# Interface mutations in an antibody Fv designed against a bacterial nucleotidyltransferase domain-containing protein

A tyrosine on a helix, contacted by both antibody chains, marks the site at which this Fv meets its target, a bacterial nucleotidyltransferase domain-containing protein. All structures and binding changes here are computed, not measured.

Target sequence: MRDIDPELLNEAVRRIVQAMEPEQILLFGSRVWGQPTADSDIDLLIALNDASNQPTYRRAREAYRSLRGLALPIEIVVRTRNELMRAAQNSHSFERQALEHGQRLHG

Starting Fv: VH: QVQLVQSGAEVKKPGSSVKVSCKASGYTSPELFIEWVRQAPGQGLEWMGIIEVSDGEVDYNQRFKGRVTITADESTSTAYMELSSLRSEDTAVYYCARIYWVGGIGRSLWGQGTLVTVSS VL: DIVMTQTPLSLSVTPGQPASISCRSSQSLVDSKGYNLLHWYLQKPGQSPQLLIYEASIQISGVPDRFSGSGSGTDFTLKISRVEAEDVGVYYCMQDVSDPFTFGQGTKLEIK

Structure prediction before any mutation:
Amino acid sequence: MRDIDPELLNEAVRRIVQAMEPEQILLFGSRVWGQPTADSDIDLLIALNDASNQPTYRRAREAYRSLRGLALPIEIVVRTRNELMRAAQNSHSFERQALEHGQRLHG
Amino acid sequence: QVQLVQSGAEVKKPGSSVKVSCKASGYTSPELFIEWVRQAPGQGLEWMGIIEVSDGEVDYNQRFKGRVTITADESTSTAYMELSSLRSEDTAVYYCARIYWVGGIGRSLWGQGTLVTVSS
Amino acid sequence: DIVMTQTPLSLSVTPGQPASISCRSSQSLVDSKGYNLLHWYLQKPGQSPQLLIYEASIQISGVPDRFSGSGSGTDFTLKISRVEAEDVGVYYCMQDVSDPFTFGQGTKLEIK
Repeated sequence: MRDIDPELLNEAVRRIVQAMEPEQILLFGSRVWGQPTADSDIDLLIALNDASNQPTYRRAREAYRSLRGLALPIEIVVRTRNELMRAAQNSHSFERQALEHGQRLHG
Repeated sequence: QVQLVQSGAEVKKPGSSVKVSCKASGYTSPELFIEWVRQAPGQGLEWMGIIEVSDGEVDYNQRFKGRVTITADESTSTAYMELSSLRSEDTAVYYCARIYWVGGIGRSLWGQGTLVTVSS
Repeated sequence: DIVMTQTPLSLSVTPGQPASISCRSSQSLVDSKGYNLLHWYLQKPGQSPQLLIYEASIQISGVPDRFSGSGSGTDFTLKISRVEAEDVGVYYCMQDVSDPFTFGQGTKLEIK
């Protein structure tokens, strides 16, 4: 389905907030500024404070685990605040696009 | 549709090195994680390490640290695994993969495998 | 490293009969949220491994209902209620609770 079930999306946000206590959650990608298809993922950017010491793949795994059992095709990107701000200095980065044009779901 | 396509089979002599490539096609996510797993003939699977293609962040199974180098080229969505000082015990099929992740539902994606044969 | 031990290592089954594969880990595979991070893969002859069951008991979409997973902590079981010819291959359990990720030795399933 092109349209996201808002109850399922809200539940996804709630689980991520409970699991990770992020500073922000942003919806980005084709569902915000593109032409989504039935196969399009829901792309979420999760912004954490800078206390995280885990490798990127471990942070992503934690977020994904919180979503088990939801019937949504969700893709997760996890960044610390410093990582996000450094990447956003590049005008073409997805981080900058998400910060400037993303839909805020939390924070 | 996302695919991982690997370079072709290689025959190597002991003491040399091999570099296997893994190209992701149809991938649109800003993050691409590629893991490397090997399988010796008639044996099980052994996780070697993981790279995030966009920033080059790598983590290794300590058993391979010092002999394996995992790199990536973001512009081509390609990861590479190089194994040095080859021994006959390194004869195996080498897979690139994203072994398991869940985004609501569980997922897995594997390349076709690359046979590396080390013989004198 | 978490050691994953599968039994049996080889299984020869008459079509229509059940099969059961055990996976035992050297440490608990339960994460901080209570989930069992144990996954089952099938590698059919000449193919790459494919995920079959994740988090001990949840089937990948399209996996026949005759496959089921169970267990918790350190002891896990994959069951096939009625083995079919397409089920031949090597079954692996895998854990991703701790680095490095580790697999069992594999269980080869053949048809009699």

Numbering is sequential along each chain. In the starting complex, this tyrosine, target Y57, touches heavy-chain F33, I50 and D59 and light-chain D99. Heavy-chain P30 rests on target F28, V77 and F94, while acidic residues from both chains pair with target arginines. Each mutant is made from, and compared with, the working design: the best so far, initially the starting Fv.

## 1. Light-chain L37V/E55R

Light-chain L37 in CDR-L1 lies against target R65, and E55 in CDR-L2 forms a salt bridge with target R68. With L37V/E55R, the predicted hold on the target is looser, and the working design stands. The mutant cannot be placed reliably, so its contacts are unknown. Repulsion between arginines is plausible, but cannot be separated from the effect of shortening the leucine.

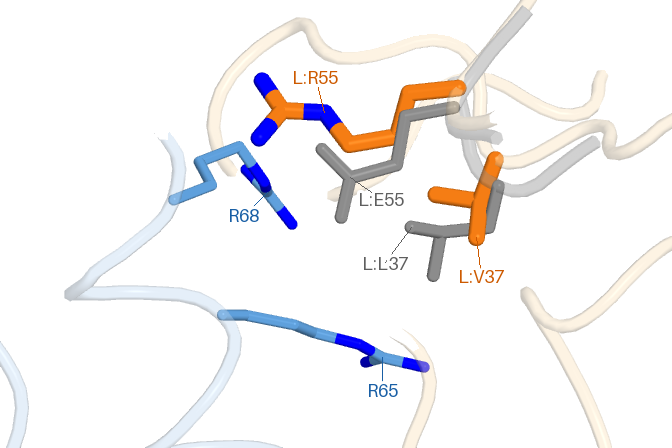
Light-chain L37V/E55R is overlaid on the earlier pose, with old side chains gray, new ones orange, and target R65 and R68 blue. Here and below, any dashes link polar atoms that lie close in one sampled model; some don't hold up in repeat predictions, and the text doesn't count them.

## 2. Heavy-chain E31L/light-chain D99T

Heavy-chain E31 in CDR-H1 touches target V77 and pairs with R79; light-chain D99 in CDR-L3 hydrogen-bonds to target Y57 and pairs with R58. E31L/D99T is predicted to strengthen binding and becomes the working design. L31 makes no stable contact, and T99 only grazes target Y57. The pose shifts, and heavy-chain S29 and E52 gain hydrogen bonds to target E75 and T56, respectively. This rearrangement may underlie the gain, which cannot be assigned to either mutation alone.

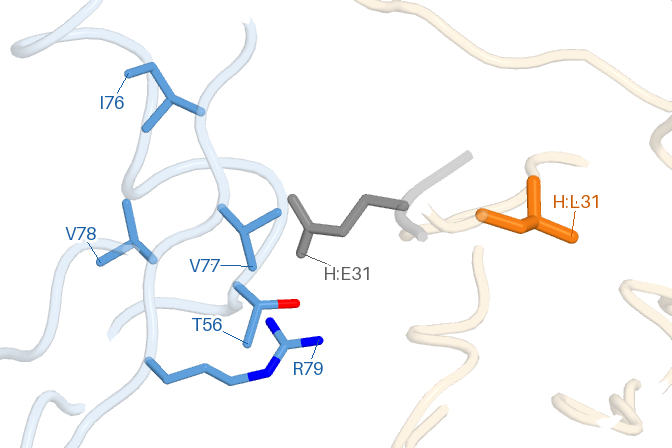
Heavy-chain E31L is shown with target V77 and R79.

## 3. Light-chain D96N

In the shifted pose, light-chain D96 in CDR-L3 forms a salt bridge with target R61, and its backbone hydrogen-bonds to target R58. The D96N mutant is modelled to bind more weakly than the working design and is set aside. Asparagine offers only a hydrogen bond from its backbone to R61. Because the amide is nearly the same size as the acid, the missing charge is the likely cause.

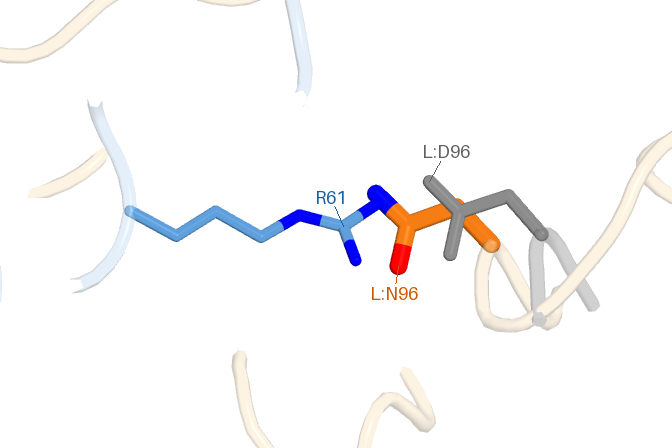
Light-chain D96N is shown beside target R61.

## 4. Heavy-chain D55L

Heavy-chain D55 in CDR-H2 has no persistent partner on the target. With D55L, the predicted hold is tighter, and the mutation is carried forward. Leucine lies against target R79, while heavy-chain S54 exchanges its hydrogen bond to R79 for contacts with target F94 and E95. Arginine has an aliphatic stem as well as a charged tip, so added nonpolar packing may explain the improvement.

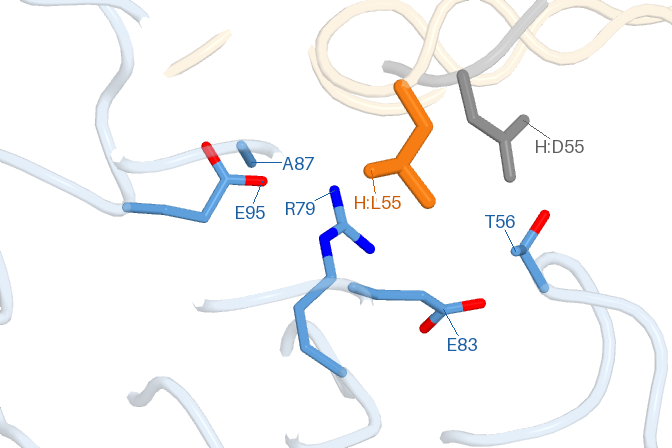
Heavy-chain D55L is shown among target T56, R79, E83 and E95.

## 5. Heavy-chain E52R

Heavy-chain E52 in CDR-H2 touches target T56 and forms a salt bridge with R79. E52R is predicted to weaken binding and is not kept. The arginine still reaches T56, but the salt bridge disappears, as does the hydrogen bond from heavy-chain S54 to target E95. Reversing the charge probably turns attraction to R79 into repulsion.

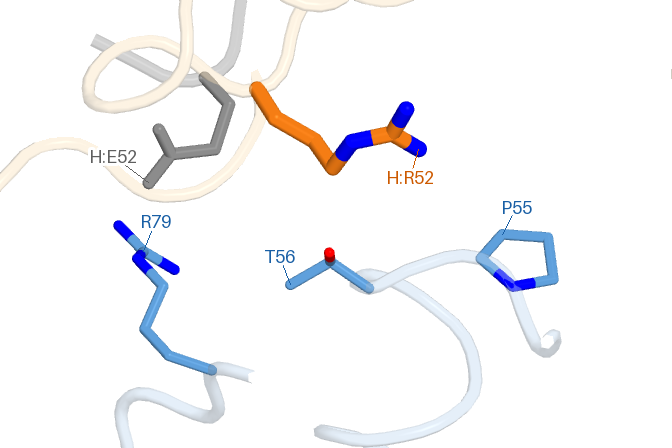
Heavy-chain E52R is shown with target P55, T56 and R79.

## 6. Heavy-chain W101I

Heavy-chain W101 in CDR-H3 rests on target Y64. The W101I mutant is expected to bind about as strongly as the working design, which retains tryptophan. Isoleucine also rests on Y64 and hydrogen-bonds to it through the backbone, while heavy-chain G104 loses its bond to target R68. A smaller hydrophobic side chain apparently suffices against this tyrosine.

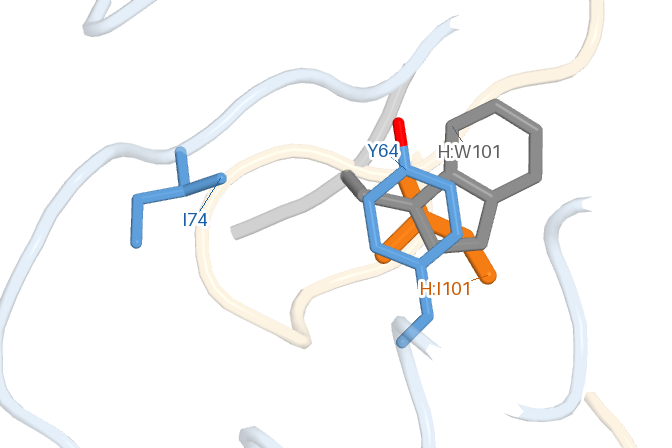
Heavy-chain W101I is shown near target Y64 and I74.

## 7. Light-chain K33R

Light-chain K33 in CDR-L1 lies against target E62. With K33R, the computed hold is neither tighter nor looser, and lysine stays. Arginine keeps the contact and adds a salt bridge to E62. Both residues are positive, so the new pairing may add little to an attraction already present.

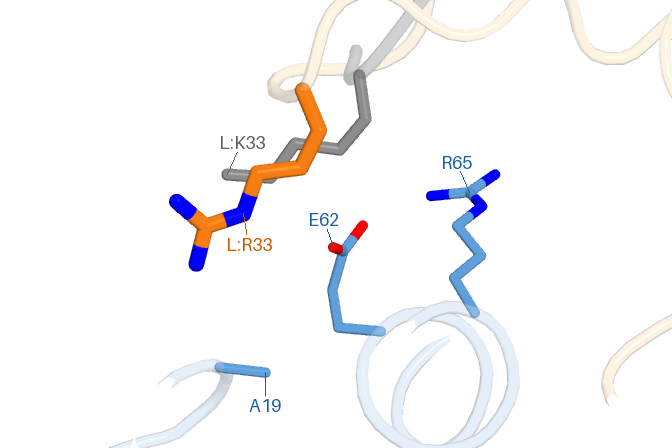
Light-chain K33R is shown with target A19, E62 and R65.

## 8. Heavy-chain R98G

Heavy-chain R98, at the base of CDR-H3, forms a salt bridge with target E75. R98G is predicted to leave binding essentially unchanged and is not adopted. Glycine has no lasting target contact, but heavy-chain S54 gains a hydrogen bond to target R79, and heavy-chain W101 reaches target R61. These adjustments may offset the loss, or the bridge may contribute little.

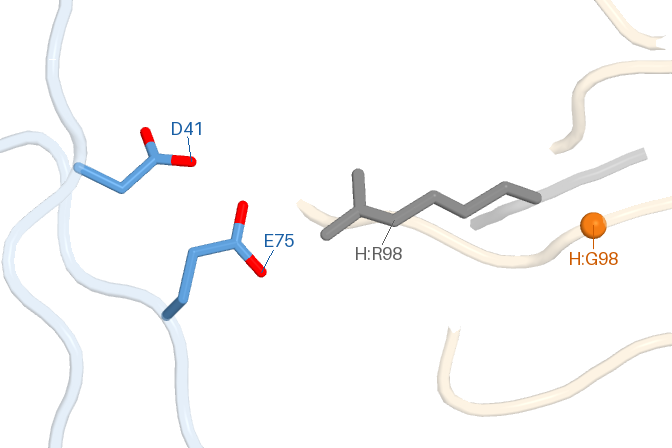
Heavy-chain R98G is shown near target D41 and E75.

## 9. Heavy-chain S54L

Heavy-chain S54 in CDR-H2 touches target F94 and hydrogen-bonds to E95. The S54L mutant is modelled to bind about as well as the working design, so serine remains. Leucine meets target F28 and F94 but cannot make the hydrogen bond, and heavy-chain L32 loses contact with F94. The gains and losses appear to cancel.

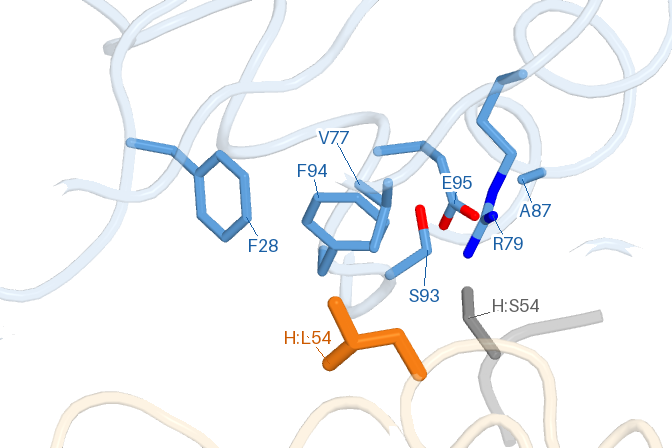
Heavy-chain S54L is shown among target F28, F94 and E95.

## 10. Heavy-chain L31E

Heavy-chain L31 makes no stable target contact, and L31E returns this position to its starting residue. The predicted hold is tighter, and the mutant becomes the working design. Glutamate again touches target V77 and pairs with R79, which also gains a hydrogen bond from heavy-chain S54. Charge complementarity is the likely reason. This suggests that mutant 2 owes its advantage to light-chain D99T, although that mutation is not tested alone.

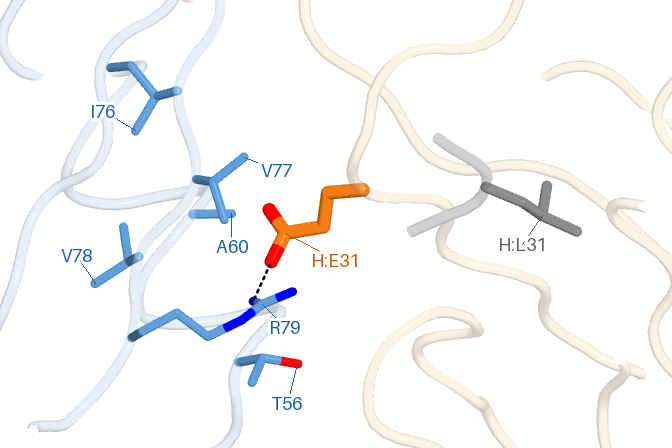
Heavy-chain L31E is shown with target V77 and R79, the previous binder overlaid on the new pose.

## 11. Light-chain Y35A/S98M

Light-chain Y35 in CDR-L1 lies against target R65, and S98 in CDR-L3 brushes target R58. Y35A/S98M is predicted to leave binding much as it is, and neither mutation is kept. Alanine retains only marginal contact with R65, methionine remains at the fringe of R58, and light-chain T99 settles against target Y57. The light-chain tyrosine ring seems dispensable, though compensation between the mutations is possible.

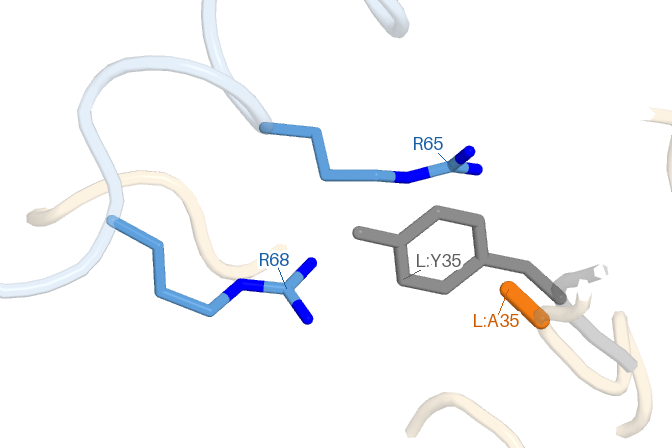
Light-chain Y35A is shown beside target R65 and R68.

## 12. Heavy-chain E31D

Heavy-chain E31 contacts target V77 and forms a salt bridge with R79. The E31D mutant is expected to bind about as strongly as the working design, which keeps glutamate. Aspartate preserves both interactions. Together with the leucine result, this suggests that charge matters more here than side-chain length.

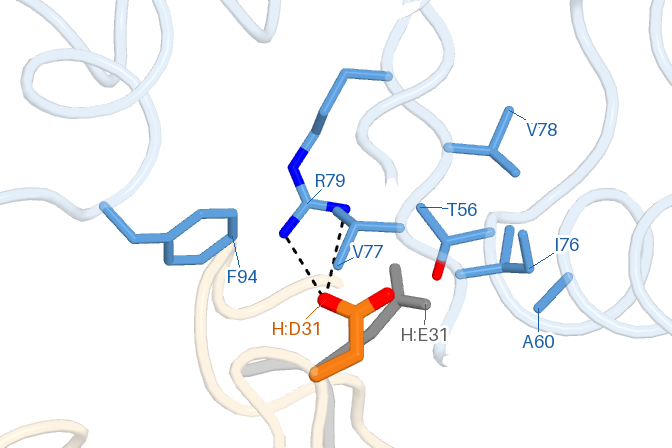
Heavy-chain E31D is shown with target V77, R79 and F94.

## 13. Heavy-chain E52D/S54K

Heavy-chain E52 now only skims target T56 and R79, while heavy-chain S54 hydrogen-bonds to R79. With E52D/S54K, the computed hold is about the same, and the working design stands. D52 hydrogen-bonds to T56, whereas K54 makes only slight contact with R79. One hydrogen bond may substitute for the other, but the separate effects are unresolved.

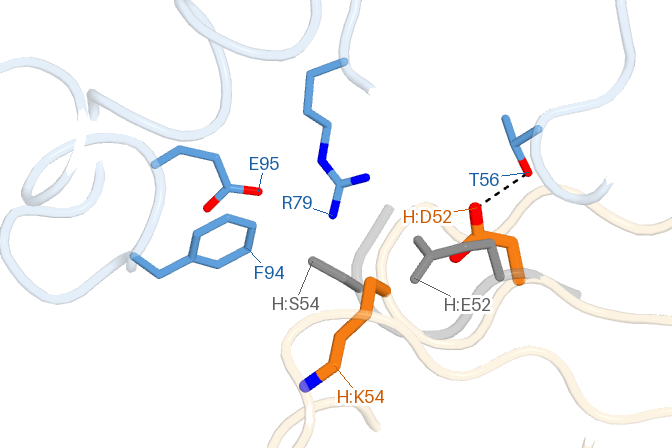
Heavy-chain E52D/S54K is shown with target T56, R79, F94 and E95.

## 14. Heavy-chain S54Y

Heavy-chain S54, hydrogen-bonded to target R79, is replaced by tyrosine. S54Y is predicted to weaken binding and is set aside. Tyrosine finds no stable partner; heavy-chain L55 loses contact with target E83, and light-chain K33 and L37 part from target E62 and R61. Since leucine and lysine are tolerated in other backgrounds, the rigid ring may be harder to accommodate, disturbing the wider interface.

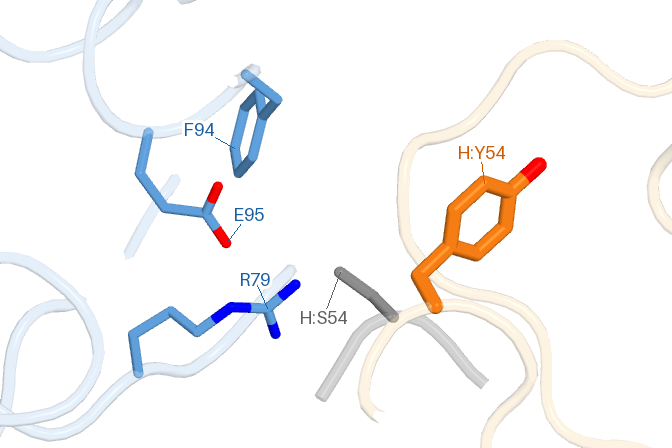
Heavy-chain S54Y is shown near target R79, F94 and E95.

## 15. Heavy-chain L55M

Heavy-chain L55 lies against target R79 and E83. The L55M mutant is modelled to bind about as strongly as the working design, and leucine is retained. Methionine keeps both contacts and also reaches target T56. Either nonpolar side chain appears to cover this surface better than the original aspartate.

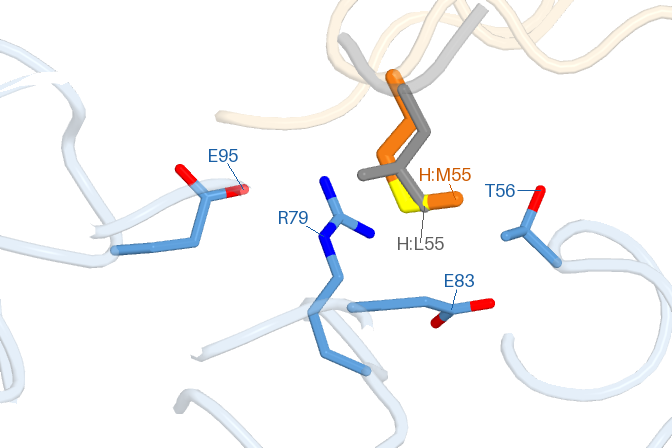
Heavy-chain L55M is shown among target T56, R79 and E83.

## Final design and target preferences

The best design is mutant 10, which differs from the start by heavy-chain D55L and light-chain D99T. It is predicted to bind far better than the starting Fv, and its interface is modelled with confidence.

Final Fv: VH: QVQLVQSGAEVKKPGSSVKVSCKASGYTSPELFIEWVRQAPGQGLEWMGIIEVSLGEVDYNQRFKGRVTITADESTSTAYMELSSLRSEDTAVYYCARIYWVGGIGRSLWGQGTLVTVSS VL: DIVMTQTPLSLSVTPGQPASISCRSSQSLVDSKGYNLLHWYLQKPGQSPQLLIYEASIQISGVPDRFSGSGSGTDFTLKISRVEAEDVGVYYCMQDVSTPFTFGQGTKLEIK

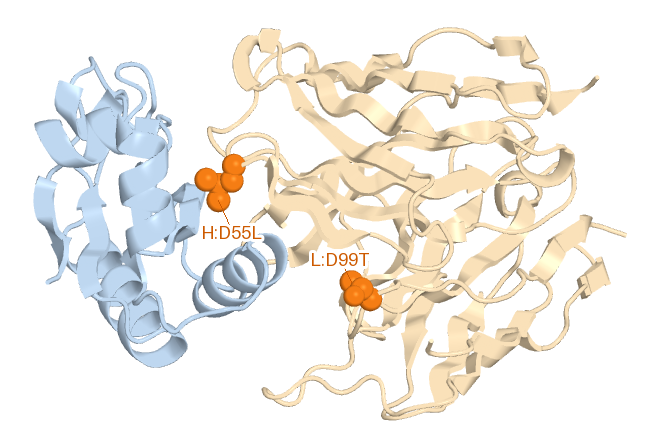
The final complex shows the target in pale blue and the Fv in pale orange, with heavy-chain D55L and light-chain D99T as orange spheres.

The predictions favor surrounding target R79 with complementary heavy-chain residues: an acid of either length at 31, leucine or methionine at 55, and an acid rather than arginine at 52. On the light chain, they favor aspartate at 96 against target R61 and, less certainly, glutamate at 55 near target R65 and R68 and threonine at 99.

Nonpolar contacts complete the modelled interface. Heavy-chain P30 covers target F28, V77 and F94, while heavy-chain F33 and I50 and light-chain F101 meet target Y57, although none of these positions is varied. Heavy-chain 101 accepts tryptophan or isoleucine against target Y64.

The predictions disfavor neutralizing or reversing the acids facing target R61 and R79, and placing tyrosine at heavy-chain 54. Salt bridges to target E62 and E75 appear to matter less, so the expected value of a charged pair depends on where it sits.